# Side-chain replacements in an antibody Fv against a BrnT family toxin

The starting design is an antibody Fv modelled against a helix and the neighbouring loops and strands of a bacterial BrnT family toxin. All structures and binding outcomes here are computed predictions, not measurements.

Target: MATWDEAKRRRNIKDHGLDFAGCEAIWDNFTITREDIRHAYGEKRLVTFGILEGDAVVMVHTERRAGPHIISLRKAEKHEARYYFKVAKDYFK

Starting design: VH: QVQLVQSGAEVKKPGASVKVSCKASGYLSLLAIINWVRQATGQGLEWMGWMVFGFPSTGYAQKFQGRVTMTRNTSISTAYMELSSLRSEDTAVYYCARDIELDDDPYRYAMEVWGQGTTVTVSS VL: QSVLTQPPSVSAAPGQKVTISCSGSSSNIGSRYVYWYQQLPGTAPKLLIYSNNKRPSGIPDRFSGSKSGTSATLGITGLQTGDEADYYCGTNDSSLRGHVVFGGGTKLTVL

A model of the two together, with the target as the first chain:
């Protein structure tokens, strides 16, 4: 379902310590997705905040016919983790 | 108001580990952010990392990555910081500090409540 | 070397005004909120200013904060001898994954 550029996968492991393989598990839990409008990309880029193995993460991806195409995956910064957990708490009351 | 009470002073030899505890005297939300900051004698503040009290989310300063582990026991409202492979340069006062509670702006944070500090001395 | 630059010391007489500067970059002060801590001798730091210019409950209005571009300023008016302390600015740095960065501290002496 998820696809990626293999060279970007290797760079992401080197730069962030996270593997794109298995990243679809992010959708097993609550996610927050918004459009990334910071750049003209040619394709619409999305930013998804979610959980992998209990840790807050941020994924940049595009939507393609086969499913999400993954561009980057990293641990959340403090403000992103605060944001995610607050919104999740409010959603699940 | 919550108060943060830290464990007592520690004397360690180089190469050992130290684990400092930080207990809240009142309610501590599972969403609370606990920071650890250290200060060597006559020096400035050095941030070590943050953790979400109720979840495994953490962020460690690069200088301490691989040597620091932040954990918690939520049933007793206690956070922990463990620093391994100690050297004389790790001699400092170690503080825990809770961020201000969340409001509508997730960027609006600062360390509002501080523990009293724990002196860790590393000497041969 | 601290990421944020503060003067090492400042001084002024009781009743006067002093400012303490904090210089950073676009990745920190230029894009993130600034906060200030007061550390009296032998004590833990105490939050003095957050969100650039907001005072926590219990902090008198003679303490003020401001920010312009990549620099921030702590202002203290009506100086008292009890204001002798070390003062630290802090913020978060986007190039460091939002990690906390501090200035090196400024010792305030009230003469």
């Amino acid at each position: 379902m998820a696809t990626w550029d293999e060279a970007k996968r290797r760079r992401n492991i080197k730069d962030h310590g996270l593997d794109f393989a298995g990243c679809e598990a992010i959708w097993d839990n609550f996610t927050i997705t918004r459009e990334d409008i910071r750049h003209a990309y040619g394709e619409k880029r999305l930013v998804t905040f979610g959980i992998l193995e209990g840790d807050a993460v941020v994924m940049v991806h595009t939507e393609r016919r086969a499913g999400p195409h993954i561009i980057s995956l990293r641990k959340a910064e403090k403000h992103e983790a605060r944001y995610y957990f607050k919104v999740a708490k409010d959603y699940f009351k | 108001q919550v108060q943060l009470v830290q464990s007592g002073a520690e004397v360690k030899k180089p190469g050992a580990s130290v684990k400092v505890s930080c207990k809240a005297s009142g309610y501590l939300s599972l969403l609370a952010i606990i920071n650890w900051v250290r200060q060597a004698t006559g020096q400035g503040l050095e941030w070590m990392g943050w953790m979400v009290f109720g979840f495994p989310s953490t962020g460690y300063a690069q200088k301490f990555q691989g040597r620091v582990t932040m954990t918690r026991n939520t049933s007793i409202s206690t956070a922990y910081m463990e620093l391994s492979s100690l050297r004389s340069e790790d001699t400092a006062v170690y503080y825990c500090a809770r961020d201000i509670e969340l409001d509508d702006d997730p960027y609006r944070y600062a360390m509002e409540v501080w523990g009293q500090g724990t002196t860790v001395t590393v000497s041969s | 070397q601290s990421v944020l630059t503060q003067p090492p010391s400042v001084s002024a007489a009781p009743g006067q005004k002093v400012t303490i500067s904090c210089s950073g970059s676009s990745s920190n002060i230029g894009s993130r909120y600034v906060y200030w801590y007061q550390q009296l001798p032998g004590t833990a730091p105490k939050l003095l200013i957050y969100s650039n210019n907001k005072r926590p409950s219990g902090i008198p209005d003679r303490f003020s904060g401001s920010k312009s571009g990549t620099s921030a300023t702590l202002g203290i008016t009506g100086l008292q001898t009890g204001d002798e302390a070390d003062y630290y600015c802090g913020t978060n740095d986007s190039s460091l994954r939002g990690h906390v960065v501090f200035g090196g501290g400024t010792k305030l002496t009230v003469l």

Binder residues carry H: (heavy chain) or L: (light chain), and target residues have no prefix. Numbering is sequential along each chain, not an antibody scheme.

The heavy chain makes most of the interface. H:Asp99 forms salt bridges with Lys78 and Arg82, while H:Leu31, H:Val52 and H:Phe55 gather around Phe85. Each variant is made from, and compared with, the parent: the best design so far.

## 1. H:Ile33Phe

Is predicted binding lower or higher after H:Ile33Phe? Much higher. In CDR-H1, isoleucine rests against Lys78 and Arg82. Phenylalanine keeps both and also reaches Ala81 and Phe85, so the larger ring probably fills spare room along the helix. This variant becomes the parent.

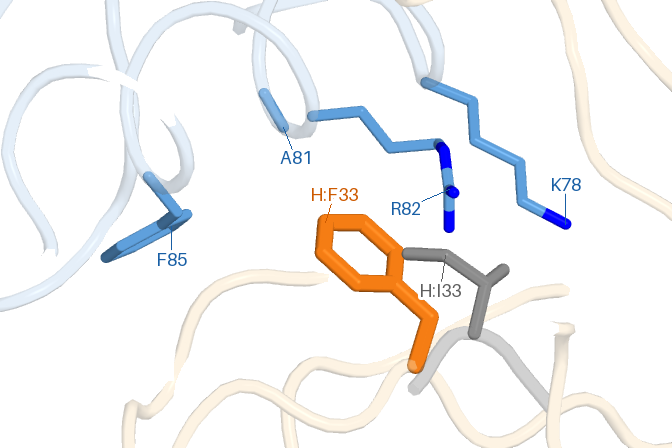
H:Ile33Phe, with the old side chain gray, the new one orange, and target residues Lys78, Ala81, Arg82 and Phe85 blue. Dashes in these pictures mark polar contacts in a single prediction; only those that persist from model to model count as bonds in the text.

## 2. H:Leu102Trp

Should H:Leu102Trp bind worse than the parent? Yes, it is predicted to. This CDR-H3 leucine lies against Arg82, Phe85 and Lys86, whereas tryptophan retains only Arg82. H:Phe33 also loses Phe85, suggesting that the extra bulk disturbs nearby packing.

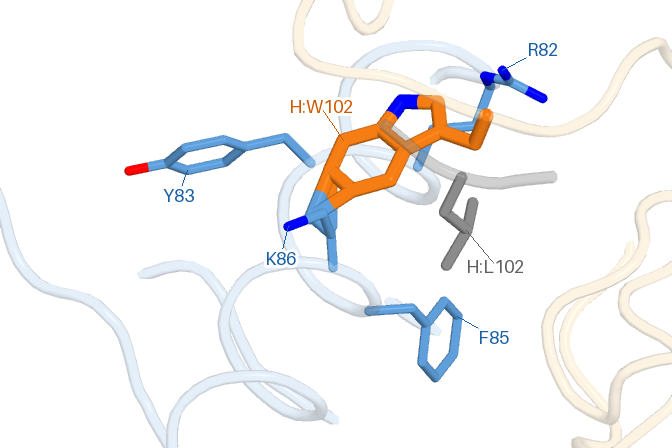
H:Leu102Trp beside Arg82, Tyr83, Phe85 and Lys86.

## 3. H:Leu31Ile + H:Asp103Glu

Does H:Leu31Ile + H:Asp103Glu weaken or strengthen modelled binding? It weakens it. H:Ile31 still meets Phe85 and Lys89, and position H:103 remains peripheral. H:Leu102 loses Phe85, which may matter, but neither replacement can be blamed alone.

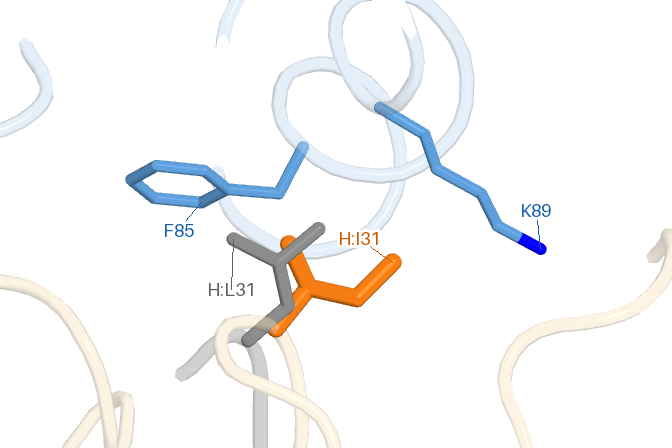
H:Leu31Ile beside Phe85 and Lys89.

## 4. H:Asp103Tyr

Is computed binding lower or higher with H:Asp103Tyr? Much lower. The aspartate only grazes Arg82 and Lys86, and the variant cannot be placed reliably, so contacts do not explain the drop. A small acid may suit these basic surroundings better than a bulky ring.

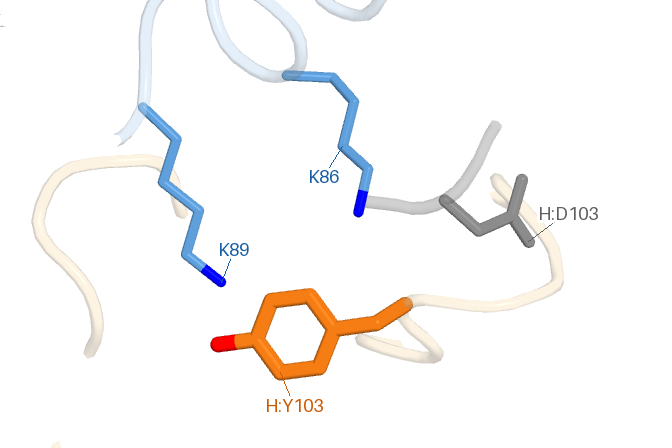
H:Asp103Tyr laid onto the parent's pose, with Lys86 and Lys89.

## 5. H:Glu101Arg

Is H:Glu101Arg expected to bind worse than the parent? Yes, far worse. The glutamate's backbone hydrogen-bonds to Arg82, and the variant has no dependable binding pose. Reversing the charge beside a helix rich in lysine and arginine plausibly causes repulsion.

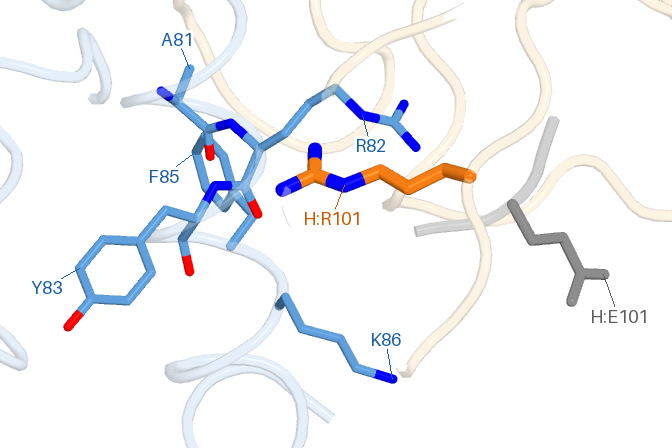
H:Glu101Arg laid onto the parent's pose, near Arg82, Phe85 and Lys86.

## 6. H:Ser57Tyr + H:Tyr107Lys

Does H:Ser57Tyr + H:Tyr107Lys weaken or strengthen predicted binding? It weakens it greatly. In the parent, H:Ser57 fits against Asp55 and Phe85 and hydrogen-bonds to the Ala56 backbone, while H:Tyr107 bonds to His79. The variant's placement is uncertain. Crowding at H:57, added positive charge at H:107, or both could be responsible.

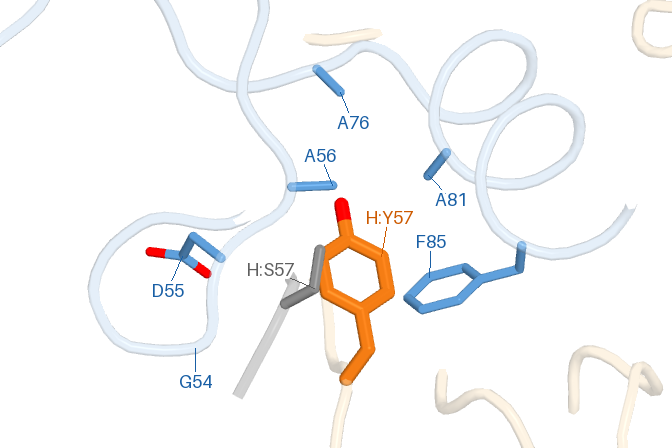
H:Ser57Tyr among Gly54, Asp55, Ala56 and Phe85.

## 7. H:Leu31Tyr + H:Asp104Glu

Is modelled binding lower or higher after H:Leu31Tyr + H:Asp104Glu? Higher. Tyrosine keeps leucine's partners, Phe85 and Lys89, and glutamate, like aspartate, just brushes Lys86. A broader ring or a longer acid might help, but the contacts do not settle which. Both pass into the new parent.

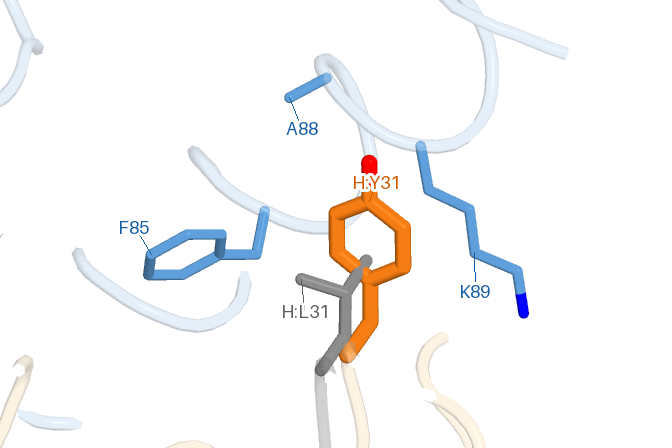
H:Leu31Tyr beside Phe85, Ala88 and Lys89.

## 8. H:Ile100Asp

Should H:Ile100Asp bind worse than the parent? Yes, the prediction is far worse. The backbones of H:100 and H:Glu101 lose their hydrogen bonds to Arg82, and H:Leu102 loses its packing against Arg82 and Phe85. Although an acid seems suited to a basic helix, isoleucine probably helps hold CDR-H3 in shape.

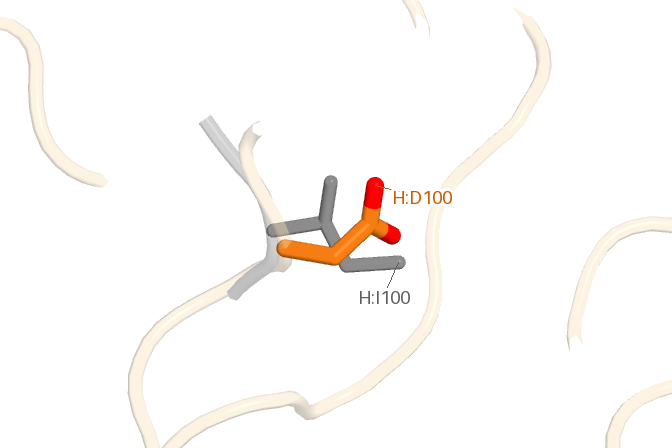
H:Ile100Asp, with no target residue close enough to draw.

## 9. H:Pro56Arg

Does H:Pro56Arg weaken or strengthen computed binding? It strengthens it. In CDR-H2, proline simply rests on Gly54. Arginine keeps that contact, hydrogen-bonds to the Glu53 backbone and adds a backbone-to-backbone bond with Gly54, perhaps because it has the amide hydrogen that proline lacks. H:Glu101 also gains a salt bridge with Lys89. This variant becomes the parent.

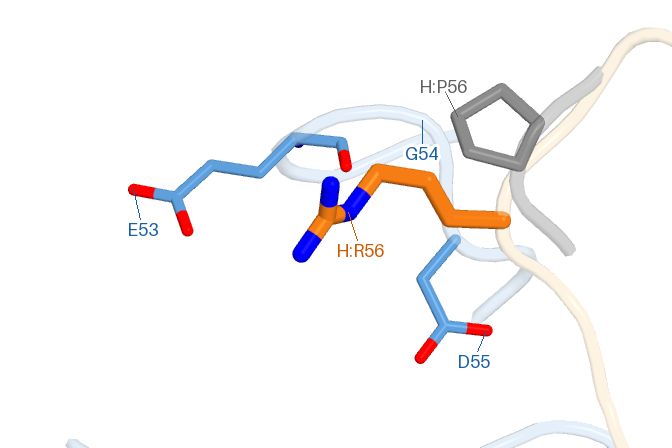
H:Pro56Arg beside Glu53, Gly54 and Asp55.

## 10. H:Ser57Thr + L:Arg97Lys

Is predicted binding lower or higher after H:Ser57Thr + L:Arg97Lys? Lower. Threonine gives up serine's hydrogen bond to Asp55, while gaining bonds to Gly54 and packing against Ala56 and Phe85. In CDR-L3, lysine settles against Glu77, which arginine hardly reaches. The lost Asp55 bond may be the cost, though this pair cannot isolate it.

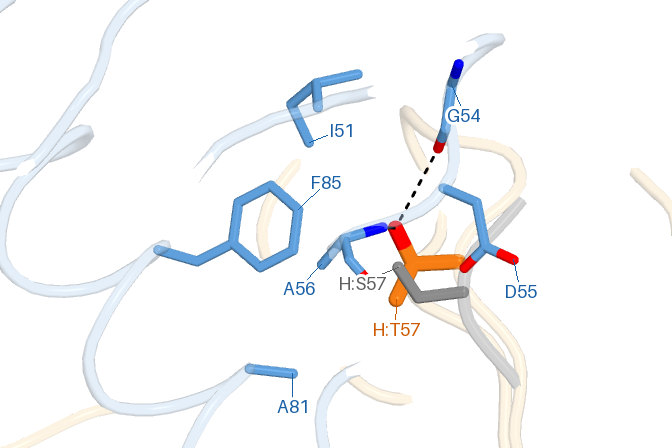
H:Ser57Thr among Gly54, Asp55, Ala56 and Phe85.

## 11. H:Phe33Ile + H:Ile100Asp

Is H:Phe33Ile + H:Ile100Asp expected to bind worse than the parent? Yes, by a wide margin. Position H:33 loses Ala81 and Phe85. The H:Asp100 backbone gains a bond to Arg82, yet H:Glu101 and H:Leu102 lose their hold on that residue, as in variant 8. Variants 1 and 8 suggest that both replacements contribute.

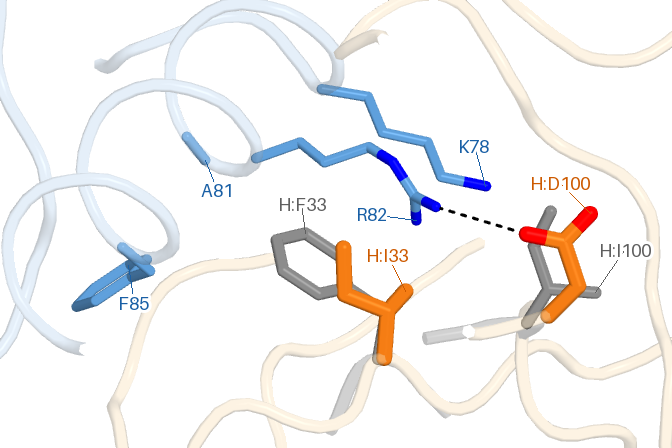
H:Phe33Ile + H:Ile100Asp with Lys78, Ala81, Arg82 and Phe85.

## 12. L:Arg97Lys

Does L:Arg97Lys alone weaken or strengthen modelled binding? Neither; it holds about steady. Lysine again makes closer contact with Glu77, while H:Glu101 loses its bridge to Lys89. Either basic residue seems acceptable at this edge, and the parent stays.

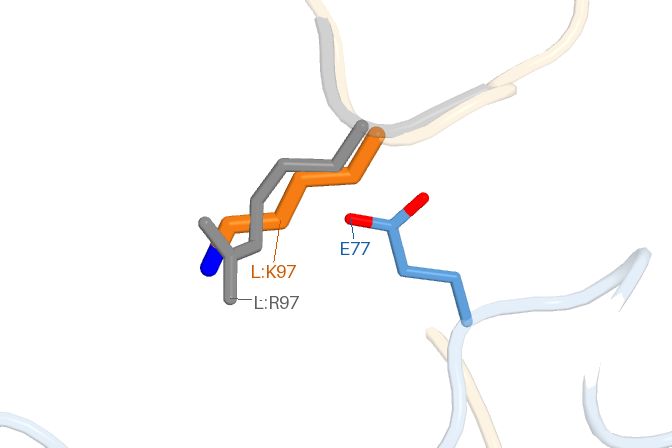
L:Arg97Lys beside Glu77.

## 13. H:Asp99Ser

Is computed binding lower or higher with H:Asp99Ser? Much lower. Aspartate pairs with both Lys78 and Arg82, and with serine no reliable pose emerges. A neutral hydroxyl cannot replace those salt bridges, which likely anchor the interface.

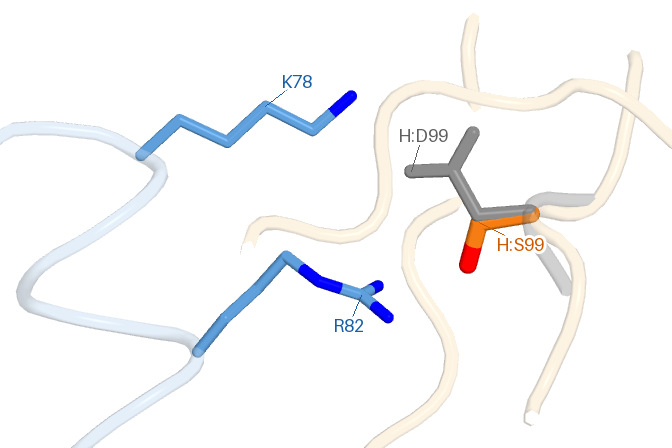
H:Asp99Ser laid onto the parent's pose, with Lys78 and Arg82.

## 14. H:Pro106Gln + H:Tyr109Asp

Should H:Pro106Gln + H:Tyr109Asp bind worse than the parent? No, the prediction is about the same. Glutamine keeps proline's contacts with His79 and Tyr83, and its backbone bonds to Arg82. Aspartate still touches Arg82 but trades tyrosine's packing against Lys78 for a salt bridge. Gains and losses may cancel, and neither replacement is kept.

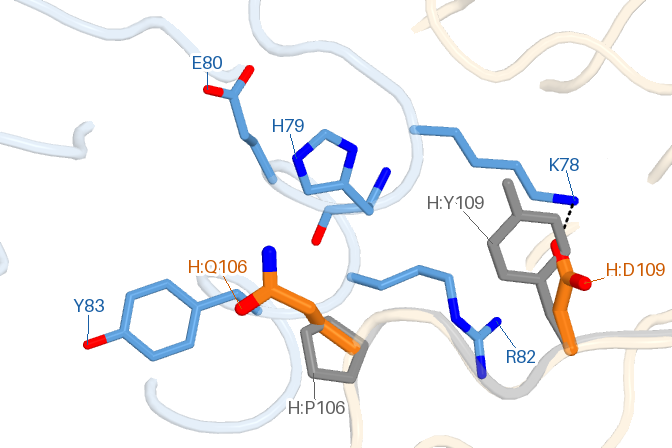
H:Pro106Gln + H:Tyr109Asp with Lys78, His79, Arg82 and Tyr83.

## 15. H:Tyr109Phe

Does H:Tyr109Phe weaken or strengthen predicted binding? Neither, essentially. Both rings lie against Lys78 and Arg82, so the hydroxyl appears dispensable. The parent is unchanged.

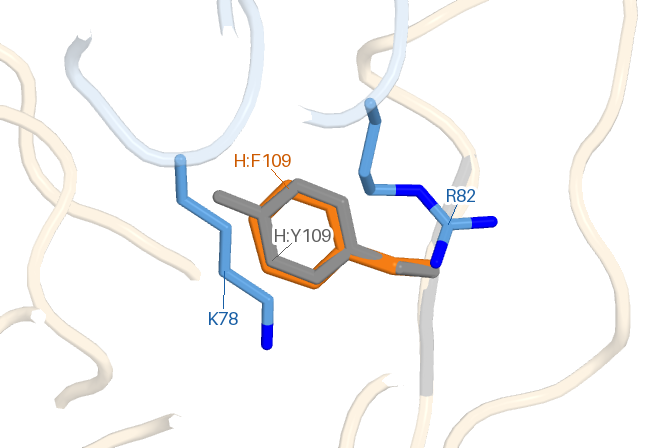
H:Tyr109Phe beside Lys78 and Arg82.

## 16. H:Arg56Thr + H:Glu101Arg

Is modelled binding lower or higher after H:Arg56Thr + H:Glu101Arg? Far lower. In the parent, H:Arg56 bonds to Glu53 and Gly54, and H:Glu101 to Arg82 and Lys89. The variant has no trustworthy pose. H:Glu101Arg causes a large drop alone in variant 5, so threonine's share is unknown.

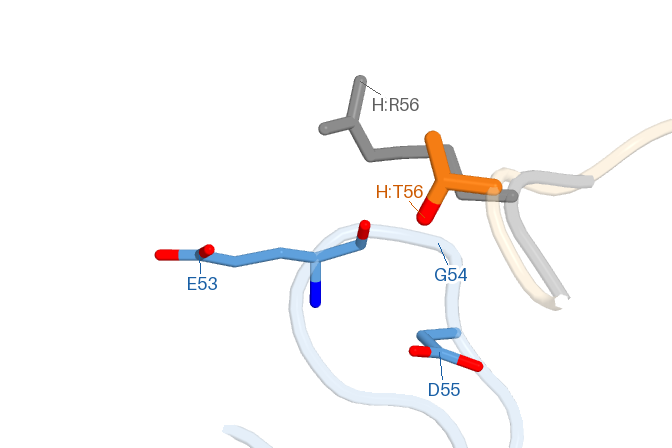
H:Arg56Thr laid onto the parent's pose, with Glu53, Gly54 and Asp55.

## 17. H:Ser57Thr

Is H:Ser57Thr alone expected to bind worse than the parent? Yes. Threonine again exchanges the Asp55 hydrogen bond for new contacts with Gly54, Ala56 and Phe85, and H:Glu101 loses its bridge to Lys89. The added methyl probably shifts a tight fit. With variant 12, this points to threonine as the liability in variant 10.

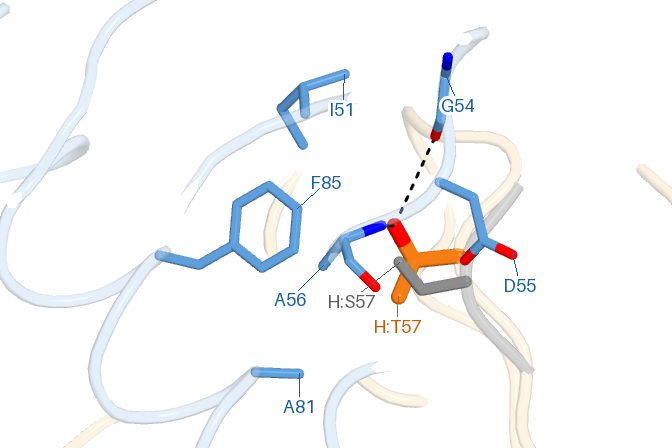
H:Ser57Thr near Ile51, Gly54, Asp55, Ala56 and Phe85.

## What this target wants from a binder

The best design is variant 9, which carries H:Leu31Tyr + H:Ile33Phe + H:Pro56Arg + H:Asp104Glu. It is predicted to bind far better than the start, with a confidently modelled interface.

Final design: VH: QVQLVQSGAEVKKPGASVKVSCKASGYLSLYAFINWVRQATGQGLEWMGWMVFGFRSTGYAQKFQGRVTMTRNTSISTAYMELSSLRSEDTAVYYCARDIELDEDPYRYAMEVWGQGTTVTVSS VL: QSVLTQPPSVSAAPGQKVTISCSGSSSNIGSRYVYWYQQLPGTAPKLLIYSNNKRPSGIPDRFSGSKSGTSATLGITGLQTGDEADYYCGTNDSSLRGHVVFGGGTKLTVL

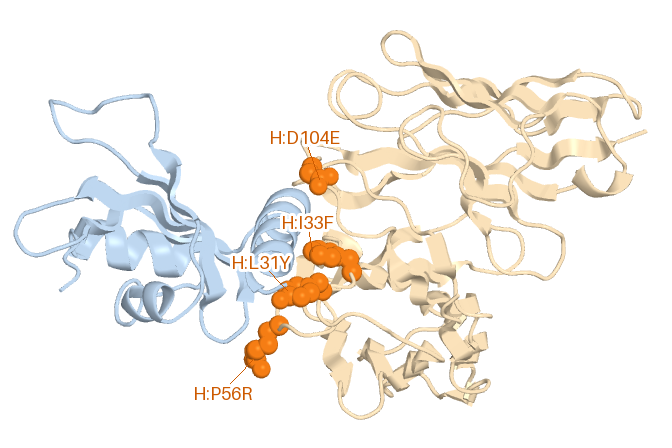
The final complex, with the target pale blue, the binder pale orange and side chains that differ from the start as orange spheres.

The predictions favor acids facing the basic helix: H:Asp99 for Lys78 and Arg82, H:Glu101 for Lys89, and H:Asp103 nearby. They also favor an aromatic ring at H:33 and leucine at H:102, both reaching Phe85, with hydrophobic H:Ile100 apparently supporting the loop. H:Tyr31 and H:Glu104 are supported only as a pair. In the final model, that glutamate bridges to Lys86 but also sits near the like-charged Asp90.

Along the target's Glu53 to Ala56 stretch, the predictions favor hydrogen bonding from arginine at H:56 and a small serine at H:57. L:97 and H:109 tolerate conservative replacements. The changes to avoid are removing the acid at H:99, adding one at H:100, placing positive charge at H:101, and adding bulk at H:57, H:102 or H:103.